Walking an antibody across a helix-turn-helix domain, one replacement at a time

Our target today is a helix-turn-helix type 11 domain-containing protein from Cyclobacteriaceae, and the binder is an antibody variable fragment with a heavy and a light chain. Nothing here has been tested at the bench: the structures and the effects on binding are all a model's predictions.

The target sequence: MAGLKYYERTKLLIELIEKKKTGSPSKLAKRLQVNKRTVYRILDDLRLSSSVEIVYCKDSESYIFSKNN

The starting design, heavy chain and light chain: VH: EVQLVESGGGLVQPGGSLRLSCEASEITISDSIMNWVRQAPGKGLEWVSIIARDGDTNYADSVKGRFTISRDNSKNTMYLQMNSLRAEDTAVYYCARIEAGTRDYFWGQGTLVTVSS VL: QSVLTQPPSVSAAPGQKVTISCSGSSSNIGIPSVSWYQQLPGTAPKLLIYDNNKRASGIPDRFSGSKSGTSATLGITGLQTGDEADYYCGTFDLSLIGWVFGGGTKLTVL

Folding the sequences together gives this model.
């Protein structure tokens, strides 16, 4: 079983964030077929590219796009 | 002062290949999100390709399968390998570091690629 | 057709104000931040505005940016002949996972 390529991995991440369905960092790592360090790196690259804050919401157990302010 | 210097442009026939280079100073390419953006004569800006800090890449549909972005970290240089060139690839090619989250928007001065018989 | 829609041209007299619109979608202007670029004839693009409304270093406060919903606006007051240029909006696009730009707007100062 090959891991997802960059485009597919990033597309899936964005969809899960928008739906508030990423799960914990460990669950997200399994979903994306990467280790947890790579999950944090991919999230950081999105923050750098989009300038939209991505935060972990404990109540929903998901990363979410945060509003400016 | 951050500088991005493109080179490798020139005249090439349709179906030919070129490799563009972008040498960086004052920034480290392996720690940067880098892009190629092109501009056909008299036209607007068109995004071509991105290389993320972990080395993962993506491409505009118009160049997928023909262009490859890469880097050589030891030379602090990014490349664009362009194969199967077409007339519509004629443009000035800019390398750019565009990192909205760090407010770093650096563009080179561009290198001209002309694809013509 | 460019992904982001800008008017092809705008014009105004010296000293006046002009706005340039940029229309997109939720995957670009709606969620990611908007940047604006000035391109003087024969030169590379120069950043004017980043993060929707913040001026780049050295850009005078007569340049301003804003966005609402999936539309963004560049404002230029106190027009000078040196402002004649092409202006582009750009964003990261969350669907394409790459950058998108408007088609550009030519500003003429008459």
């Amino acid at each position: 079983m090959a891991g997802l390529k960059y485009y597919e991995r990033t597309k899936l991440l964005i969809e899960l964030i928008e739906k508030k369905k990423t799960g914990s960092p460990s669950k997200l790592a399994k979903r994306l077929q990467v280790n947890k360090r790579t999950v944090y790196r991919i999230l950081d690259d999105l923050r750098l590219s989009s300038s939209v804050e991505i935060v972990y919401c404990k109540d929903s157990e998901s990363y979410i796009f945060s509003k400016n302010n | 002062e951050v500088q991005l210097v493109e080179s490798g442009g020139g005249l090439v026939q349709p179906g030919g290949s070129l490799r563009l280079s972008c040498e960086a100073s004052e920034i480290t390419i392996s720690d940067s999100i880098m892009n190629w953006v092109r501009q056909a004569p008299g036209k607007g800006l068109e995004w071509v390709s991105i290389i993320a800090r972990d080395g993962d890449t993506n491409y505009a549909d118009s160049v997928k399968g023909r262009f490859t972005i890469s880097r050589d970290n030891s030379k602090n240089t990014m490349y664009l390998q362009m194969n199967s060139l077409r007339a519509e690839d004629t443009a000035v090619y800019y390398c750019a570091r565009i990192e909205a989250g760090t407010r770093d928007y650096f563009w080179g001065q561009g290198t001209l690629v002309t694809v013509s018989s | 057709q460019s992904v982001l829609t800008q008017p092809p041209s705008v014009s105004a007299a010296p000293g006046q104000k002009v706005t340039i619109s940029c229309s997109g979608s939720s995957s670009n202007i709606g969620i990611p931040s908007v940047s604006w670029y000035q391109q003087l004839p024969g030169t590379a693009p120069k950043l004017l505005i980043y993060d929707n409304n913040k001026r780049a270093s050295g850009i005078p406060d007569r340049f301003s940016g804003s966005k609402s919903g999936t539309s963004a606006t560049l404002g230029i007051t106190g027009l000078q002949t040196g402002d004649e240029a092409d202006y582009y909006c750009g964003t990261f696009d969350l669907s394409l996972i790459g950058w998108v730009f408007g088609g550009g707007t030519k500003l003429t100062v008459l």

Residues are numbered sequentially along each chain. In the modelled starting complex, the heavy chain's second loop covers two kinds of surface. Ala52 and Asp56 pack on target Tyr6, and Asn58 on target Tyr7, while Arg53 forms salt bridges with target Asp44 and Asp45 and packs on Leu48. Neighbouring heavy Asp54 packs on target Arg41 but sits near the like-charged Asp45. Heavy Ile33 also packs on Leu48, and heavy Ala100 and Gly101 pair with it backbone to backbone. The light chain covers target Ser49 to Val52 with Ile31, Pro32, Ser33, Asp51 and Phe92, and reaches the target's helical face with Leu94 and Ile97.

The first candidate carries heavy T57V, in the second heavy loop. Thr57 has no steady contact with the target. The T57V variant binds the target about equally, by the model's estimate, so the starting design stays the best design so far. Val57 only grazes target Tyr6 and Tyr7, though heavy Ile50 now packs on Tyr7. A greasy side chain at the edge of these tyrosines probably adds too little contact to matter.

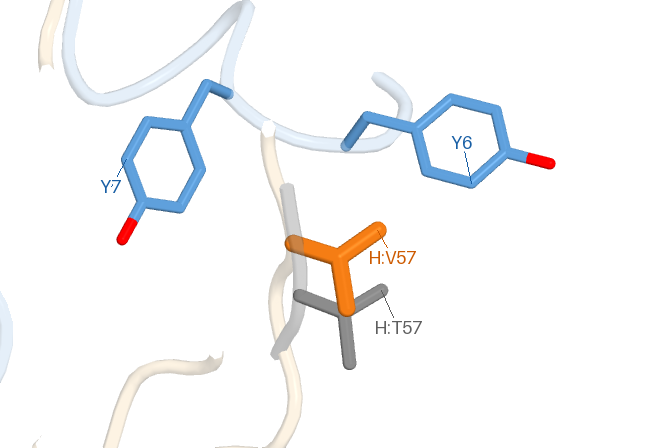
Close-up of heavy T57V, with the old side chain in gray, the new one in orange and target residues Tyr6 and Tyr7 in blue. Throughout, dashed lines are the polar contacts of just the one model drawn; the discussion ignores those that don't recur across predictions.

The next candidate makes four heavy-chain replacements at once: I33G, D54K, N58S and G101H. The old residues pack on target Leu48, Arg41 and Tyr7, and Gly101 supplies a backbone hydrogen bond to Leu48. Once this quadruple variant is adopted, the binder is predicted to hold the target far more loosely, and it is set aside. The model finds no reliable placement for it. D54K does put a positive charge where Asp54 faced Arg41, a likely problem, but the four changes can't be separated.

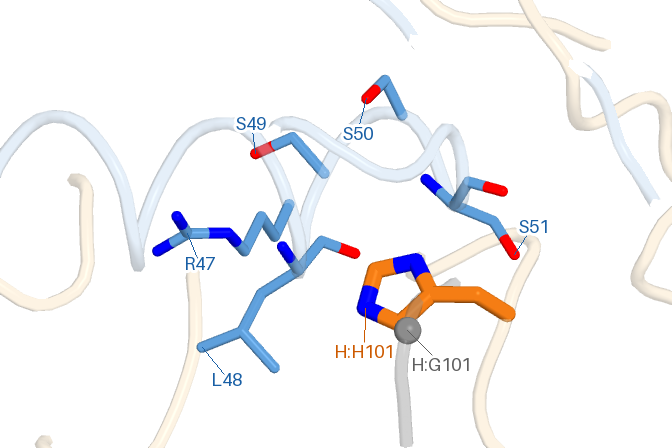
Close-up of heavy G101H, the variant laid onto the earlier design's pose, with target residues Arg47, Leu48, Ser49, Ser50 and Ser51.

Now heavy E99D, in the third heavy loop, where Glu99 just grazes target Leu48. The E99D change seems to do nothing, as far as the model can tell, and it isn't kept. Asp99 grazes Leu48 in the same way. Nearby, light Ser33 gains a side-chain hydrogen bond to the backbone of target Ser51, while heavy Arg53 stops packing on Leu48. The charge is unchanged and the side chain only a little shorter, which probably explains the tie.

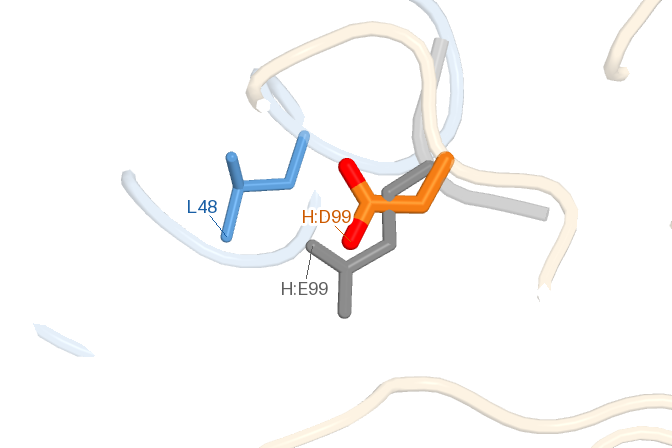
Close-up of heavy E99D, with target residue Leu48.

On the light chain, S95Y changes a third-loop residue that has no steady contact with the target. The S95Y variant's predicted binding parallels that of the best design so far, which stays in place. Tyr95 finds no steady partner either. An aromatic ring can only contribute if it has a surface to rest on, and here it seems to have none.

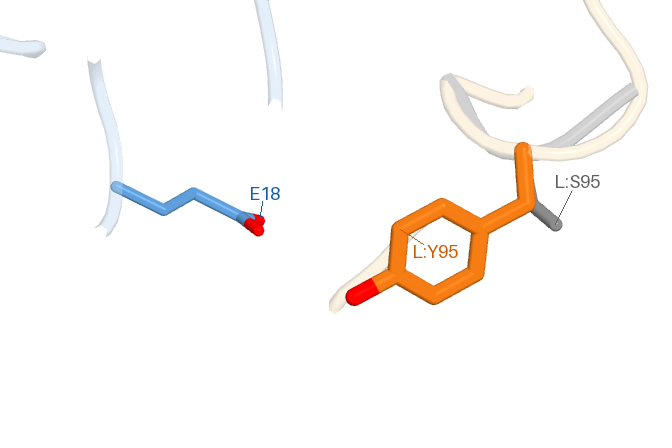
Close-up of light S95Y, with target residue Glu18.

Heavy R53N takes us back to the acidic patch, where Arg53 bridges to target Asp44 and Asp45 and packs on Leu48. The R53N variant binds the target far worse, the model suggests, and is dropped. It has no dependable pose, so there are no new contacts to read. Asparagine is shorter and uncharged, so it can't replace those salt bridges, the likeliest reason for the loss.

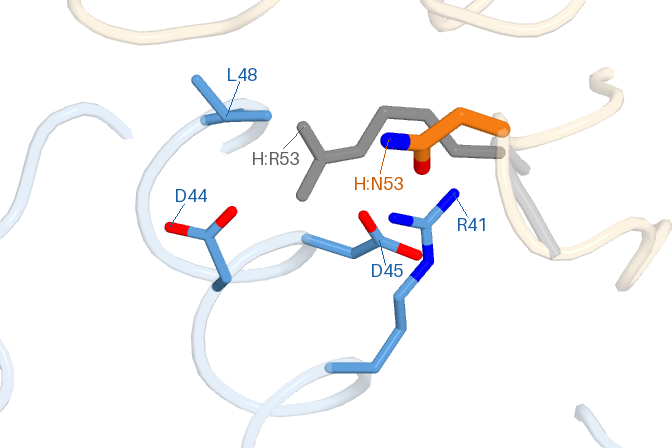
Close-up of heavy R53N, the variant laid onto the earlier design's pose, with target residues Arg41, Asp44, Asp45 and Leu48.

Heavy A100M enlarges a small third-loop residue that packs on target Ser50 and Ser51 and pairs with Leu48 through its backbone. Once A100M is adopted, the binder is expected to hold the target more loosely, so Ala100 stays. Met100 keeps the backbone bond and the packing on Ser51, but contact with Ser50 goes. So do Gly101's backbone bond to Leu48 and Arg53's packing there. The longer side chain probably crowds a close-fitting stretch.

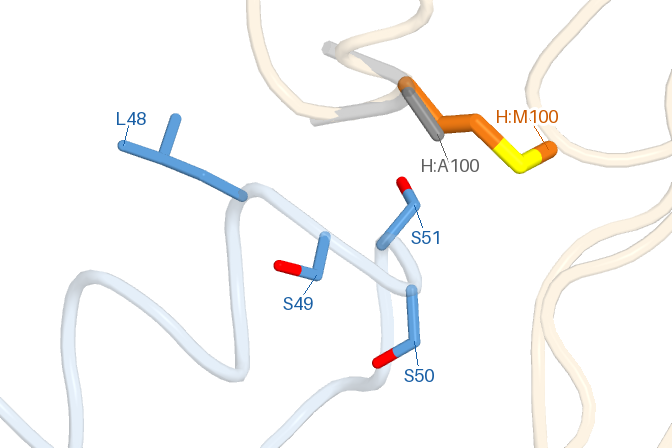
Close-up of heavy A100M, with target residues Leu48, Ser49, Ser50 and Ser51.

Light P32R is next, in the first light loop, where Pro32 packs on target Ser50. The P32R change seems to hurt, in the model's view, and is not carried forward. Arg32 makes only glancing contact with target Ile14, Leu46, Ser49 and Ser51. The whole pose shifts, costing Arg53's packing on Leu48, Gly101's backbone bond and light Ile31's packing on Val52. A long, charged side chain probably doesn't fit where compact proline did.

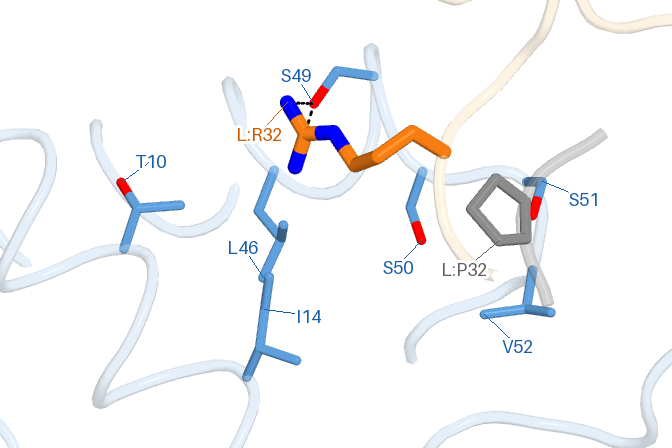
Close-up of light P32R, with target residues Thr10, Ile14, Leu46, Ser49, Ser50, Ser51 and Val52.

Another group of four follows: heavy A100Y and T102I with light I31L and F92W. Ala100 and light Phe92 pack on the target's serines, light Ile31 packs on Val52, and heavy Thr102 grazes Leu48. This variant's predicted binding falls far short of the best design so far, and it is rejected. Again no trustworthy pose emerges. Added bulk may be to blame, but the group doesn't show which replacement matters.

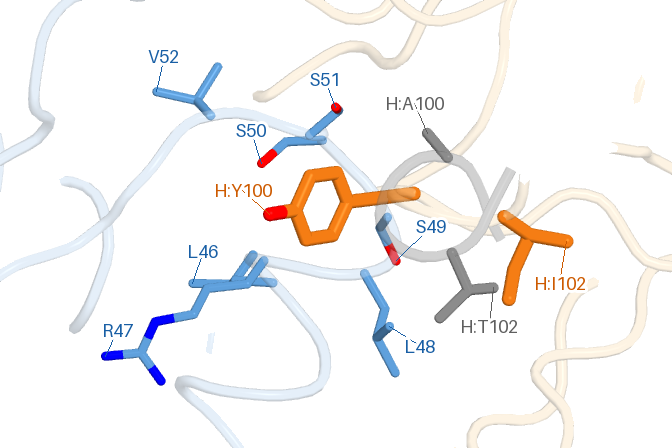
Close-up of heavy A100Y and T102I, the variant laid onto the earlier design's pose, with target residues Leu46, Arg47, Leu48, Ser49, Ser50, Ser51 and Val52.

Light W99K sits late in the third light loop, where Trp99 only brushes target Ser49. The W99K variant binds the target better, probably, and becomes the best design so far. Lys99 itself has no steady contact. Instead, the heavy third loop resettles: Ile98 and Arg103 now pack on Leu48, and Arg103 on Ser51, while Ala100 loses its contacts there and Arg53 its packing on Leu48. Losing the bulky ring may permit this, though the contacts don't prove it.

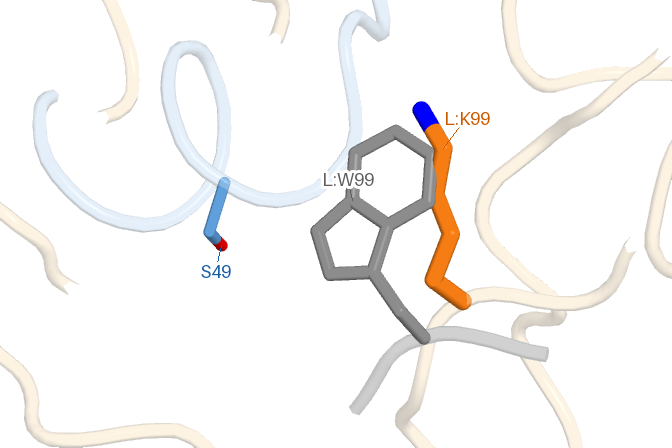
Close-up of light W99K, with target residue Ser49.

From this new base comes light S33H. Ser33 now packs on target Ser51 and bonds to its backbone through both its own backbone and its side chain. Once S33H is adopted, the binder is predicted to hold the target as before, and Ser33 remains. His33 keeps the backbone pairing, loses the side-chain bond and adds packing on Glu53. That gain and loss may roughly cancel.

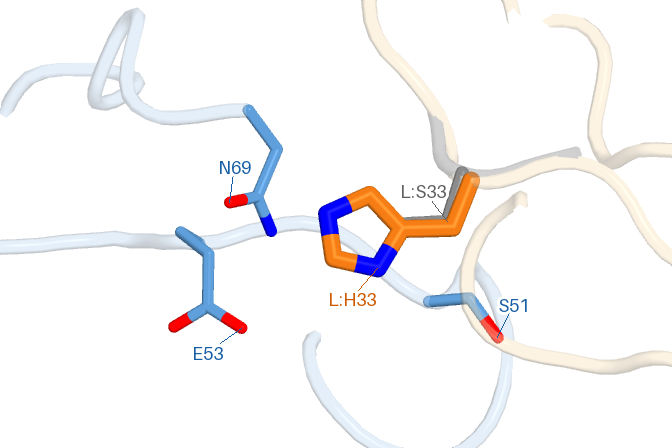
Close-up of light S33H, with target residues Ser51, Glu53 and Asn69.

Heavy D56S replaces a residue that looks busy in the current model: Asp56 packs on target Lys5 and Tyr6, hydrogen-bonds to Tyr6's backbone and bridges to Arg9. The D56S change seems to do nothing to predicted binding, and Asp56 stays for now. Ser56 keeps only the packing on Tyr6. The lost polar contacts, then, were probably worth little overall.

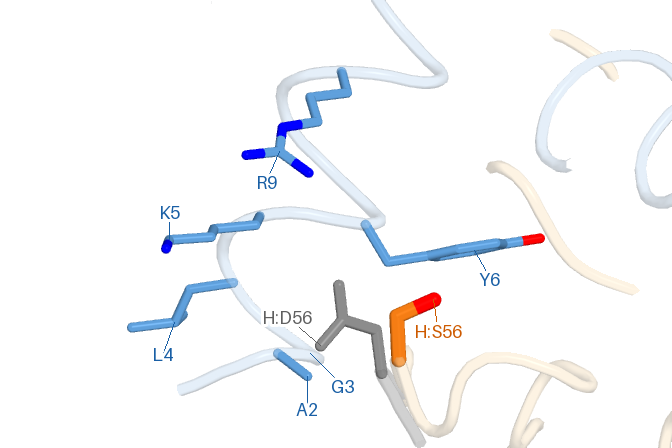
Close-up of heavy D56S, with target residues Ala2, Gly3, Leu4, Lys5, Tyr6 and Arg9.

A further quartet combines heavy D56Y and N58F with light S33T and F92S. Asp56 and Ser33 have the contacts just described, Asn58 packs on target Tyr6 and Tyr7, and Phe92 on Ser49 and Ser50. This variant's predicted binding badly underperforms the best design so far, which is retained. Yet many contacts survive: Tyr56 and Phe58 still pack on the tyrosines, Thr33 matches Ser33, and Ser92 bonds to the backbone of Ser49 and Ser50. Arg103 does lose its packing on Ser51, but the contacts don't explain so large a drop.

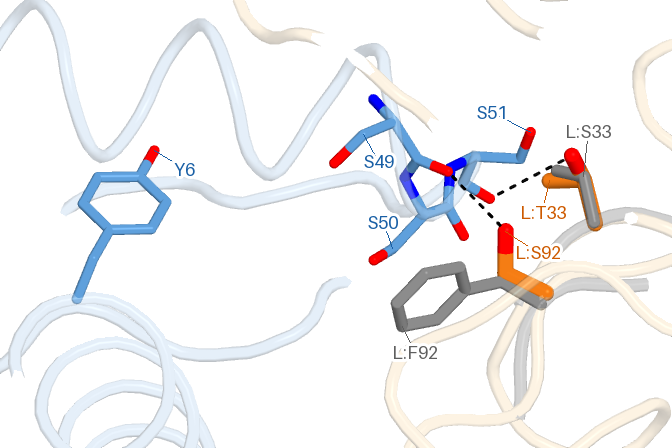
Close-up of light S33T and F92S, with target residues Tyr6, Ser49, Ser50 and Ser51.

Heavy R53H revisits the acidic patch, where Arg53 currently bridges to target Asp45. The R53H variant binds the target about equally, probably, so Arg53 is kept. His53 hydrogen-bonds to Asp45 and packs on it. A polar ring that can still partner the aspartate seems a fair substitute.

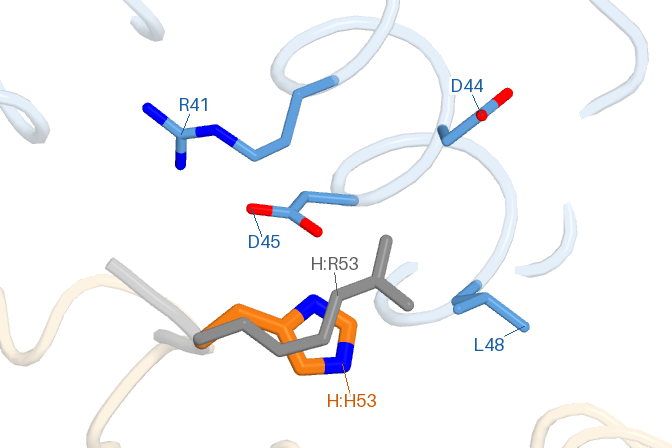
Close-up of heavy R53H, with target residues Arg41, Asp44, Asp45 and Leu48.

Heavy D56G strips position 56 down to glycine, removing the side chain that reaches Lys5, Tyr6 and Arg9. Once D56G is adopted, the binder is predicted to hold the target more tightly, and this becomes the best design so far. Gly56 merely grazes Tyr6. The contact list shows losses and no gains, so it doesn't explain the improvement; it does suggest again that Asp56's contacts were dispensable.

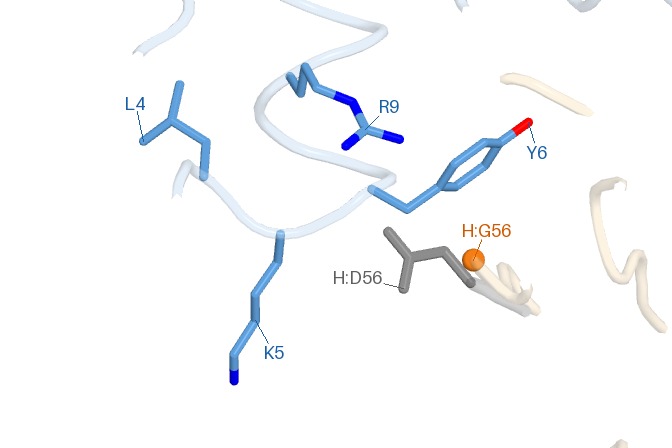
Close-up of heavy D56G, with target residues Leu4, Lys5, Tyr6 and Arg9.

The next group is heavy R53K and T102G with light D51E and N52D. Arg53 bridges to target Asp44 and Asp45; the other three make slight contact at most, Thr102 and Asp51 with Ser51, and Asn52 with Asn69. The combined change seems to hurt badly, on the model's reckoning, and is not kept. Lys53 packs on Asp45 without a salt bridge, and the heavy third loop loses contacts, including Ile98's packing on Leu48. Weaker charge pairing may contribute, but the group leaves that open.

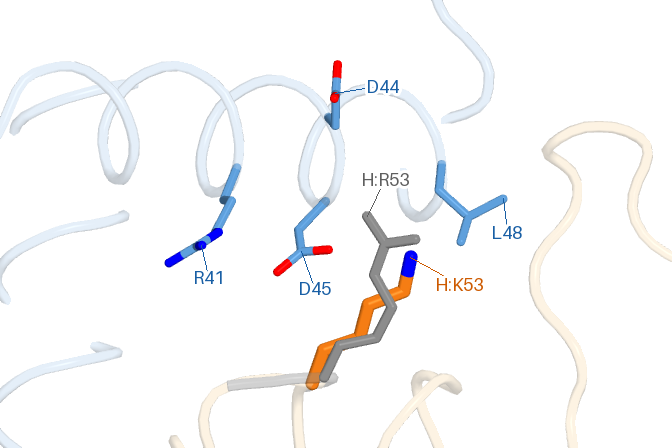
Close-up of heavy R53K, with target residues Arg41, Asp44, Asp45 and Leu48.

Then comes heavy I33H with light S33G, D51K and F92Y. Heavy Ile33 packs on target Asp45, Leu48 and Ser49, light Ser33 bonds with Ser51, Asp51 grazes Ser51, and Phe92 packs on Ser49 and Ser50. This variant's predicted binding outperforms the best design so far, and all four replacements are adopted. Heavy His33 keeps the packing and adds a side-chain bond to Asp45's backbone. Light Gly33 pairs with Ser50 and Ser51 through its backbone, Tyr92 extends to Leu46, and Lys51 still only grazes Ser51. The added polar and packing contacts may help, but no single replacement can claim the gain.

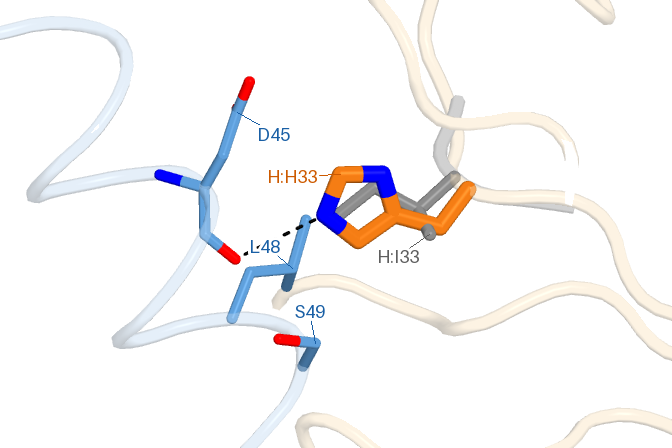
Close-up of heavy I33H, with target residues Asp45, Leu48 and Ser49.

That is the overall best design, predicted to bind far better than the start. It carries heavy I33H and D56G, and light S33G, D51K, F92Y and W99K.

The final design, heavy chain and light chain: VH: EVQLVESGGGLVQPGGSLRLSCEASEITISDSHMNWVRQAPGKGLEWVSIIARDGGTNYADSVKGRFTISRDNSKNTMYLQMNSLRAEDTAVYYCARIEAGTRDYFWGQGTLVTVSS VL: QSVLTQPPSVSAAPGQKVTISCSGSSSNIGIPGVSWYQQLPGTAPKLLIYKNNKRASGIPDRFSGSKSGTSATLGITGLQTGDEADYYCGTYDLSLIGKVFGGGTKLTVL

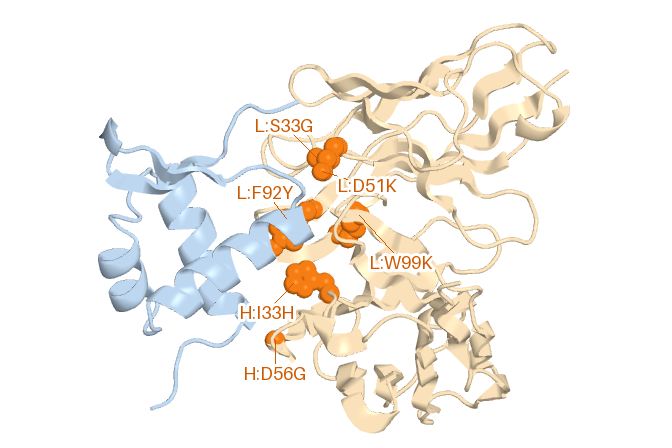
The whole final complex, with the target in pale blue, the binder in pale orange and the side chains that differ from the start as orange spheres.

So what does this target want from a binder? The predictions favor a partner for the acidic patch at heavy 53: arginine serves, histidine ties with it, and asparagine fares far worse. Lysine there is unproven, having failed only in company. Beside it, heavy 33 suits a side chain that packs around Leu48, and histidine can add a polar bond, though its own share of the gain is unknown. Heavy 54 is best left as aspartate, which in the final model bridges to target Arg9 and Arg41.

Around the target's serines, the predictions favor close fit over bulk. Heavy 100 prefers alanine to methionine, and light 32 prefers proline to arginine. Light 33 works through its backbone, so small residues suffice, and histidine brings no gain. Light 92 holds an aromatic ring in every leading design; tryptophan and serine appear only in failed groups, so neither is judged alone. Light 94 and 97 supply greasy packing on the helical face and were never varied.

Finally, contact counts can mislead. Heavy 56 does best as glycine despite losing a salt bridge, and light 99 improves when a barely touching tryptophan becomes lysine. What to avoid, on these predictions, is breaking the charge pairing at heavy 53, forcing bulk into the tight loops, and trusting a contact simply because it appears in the model.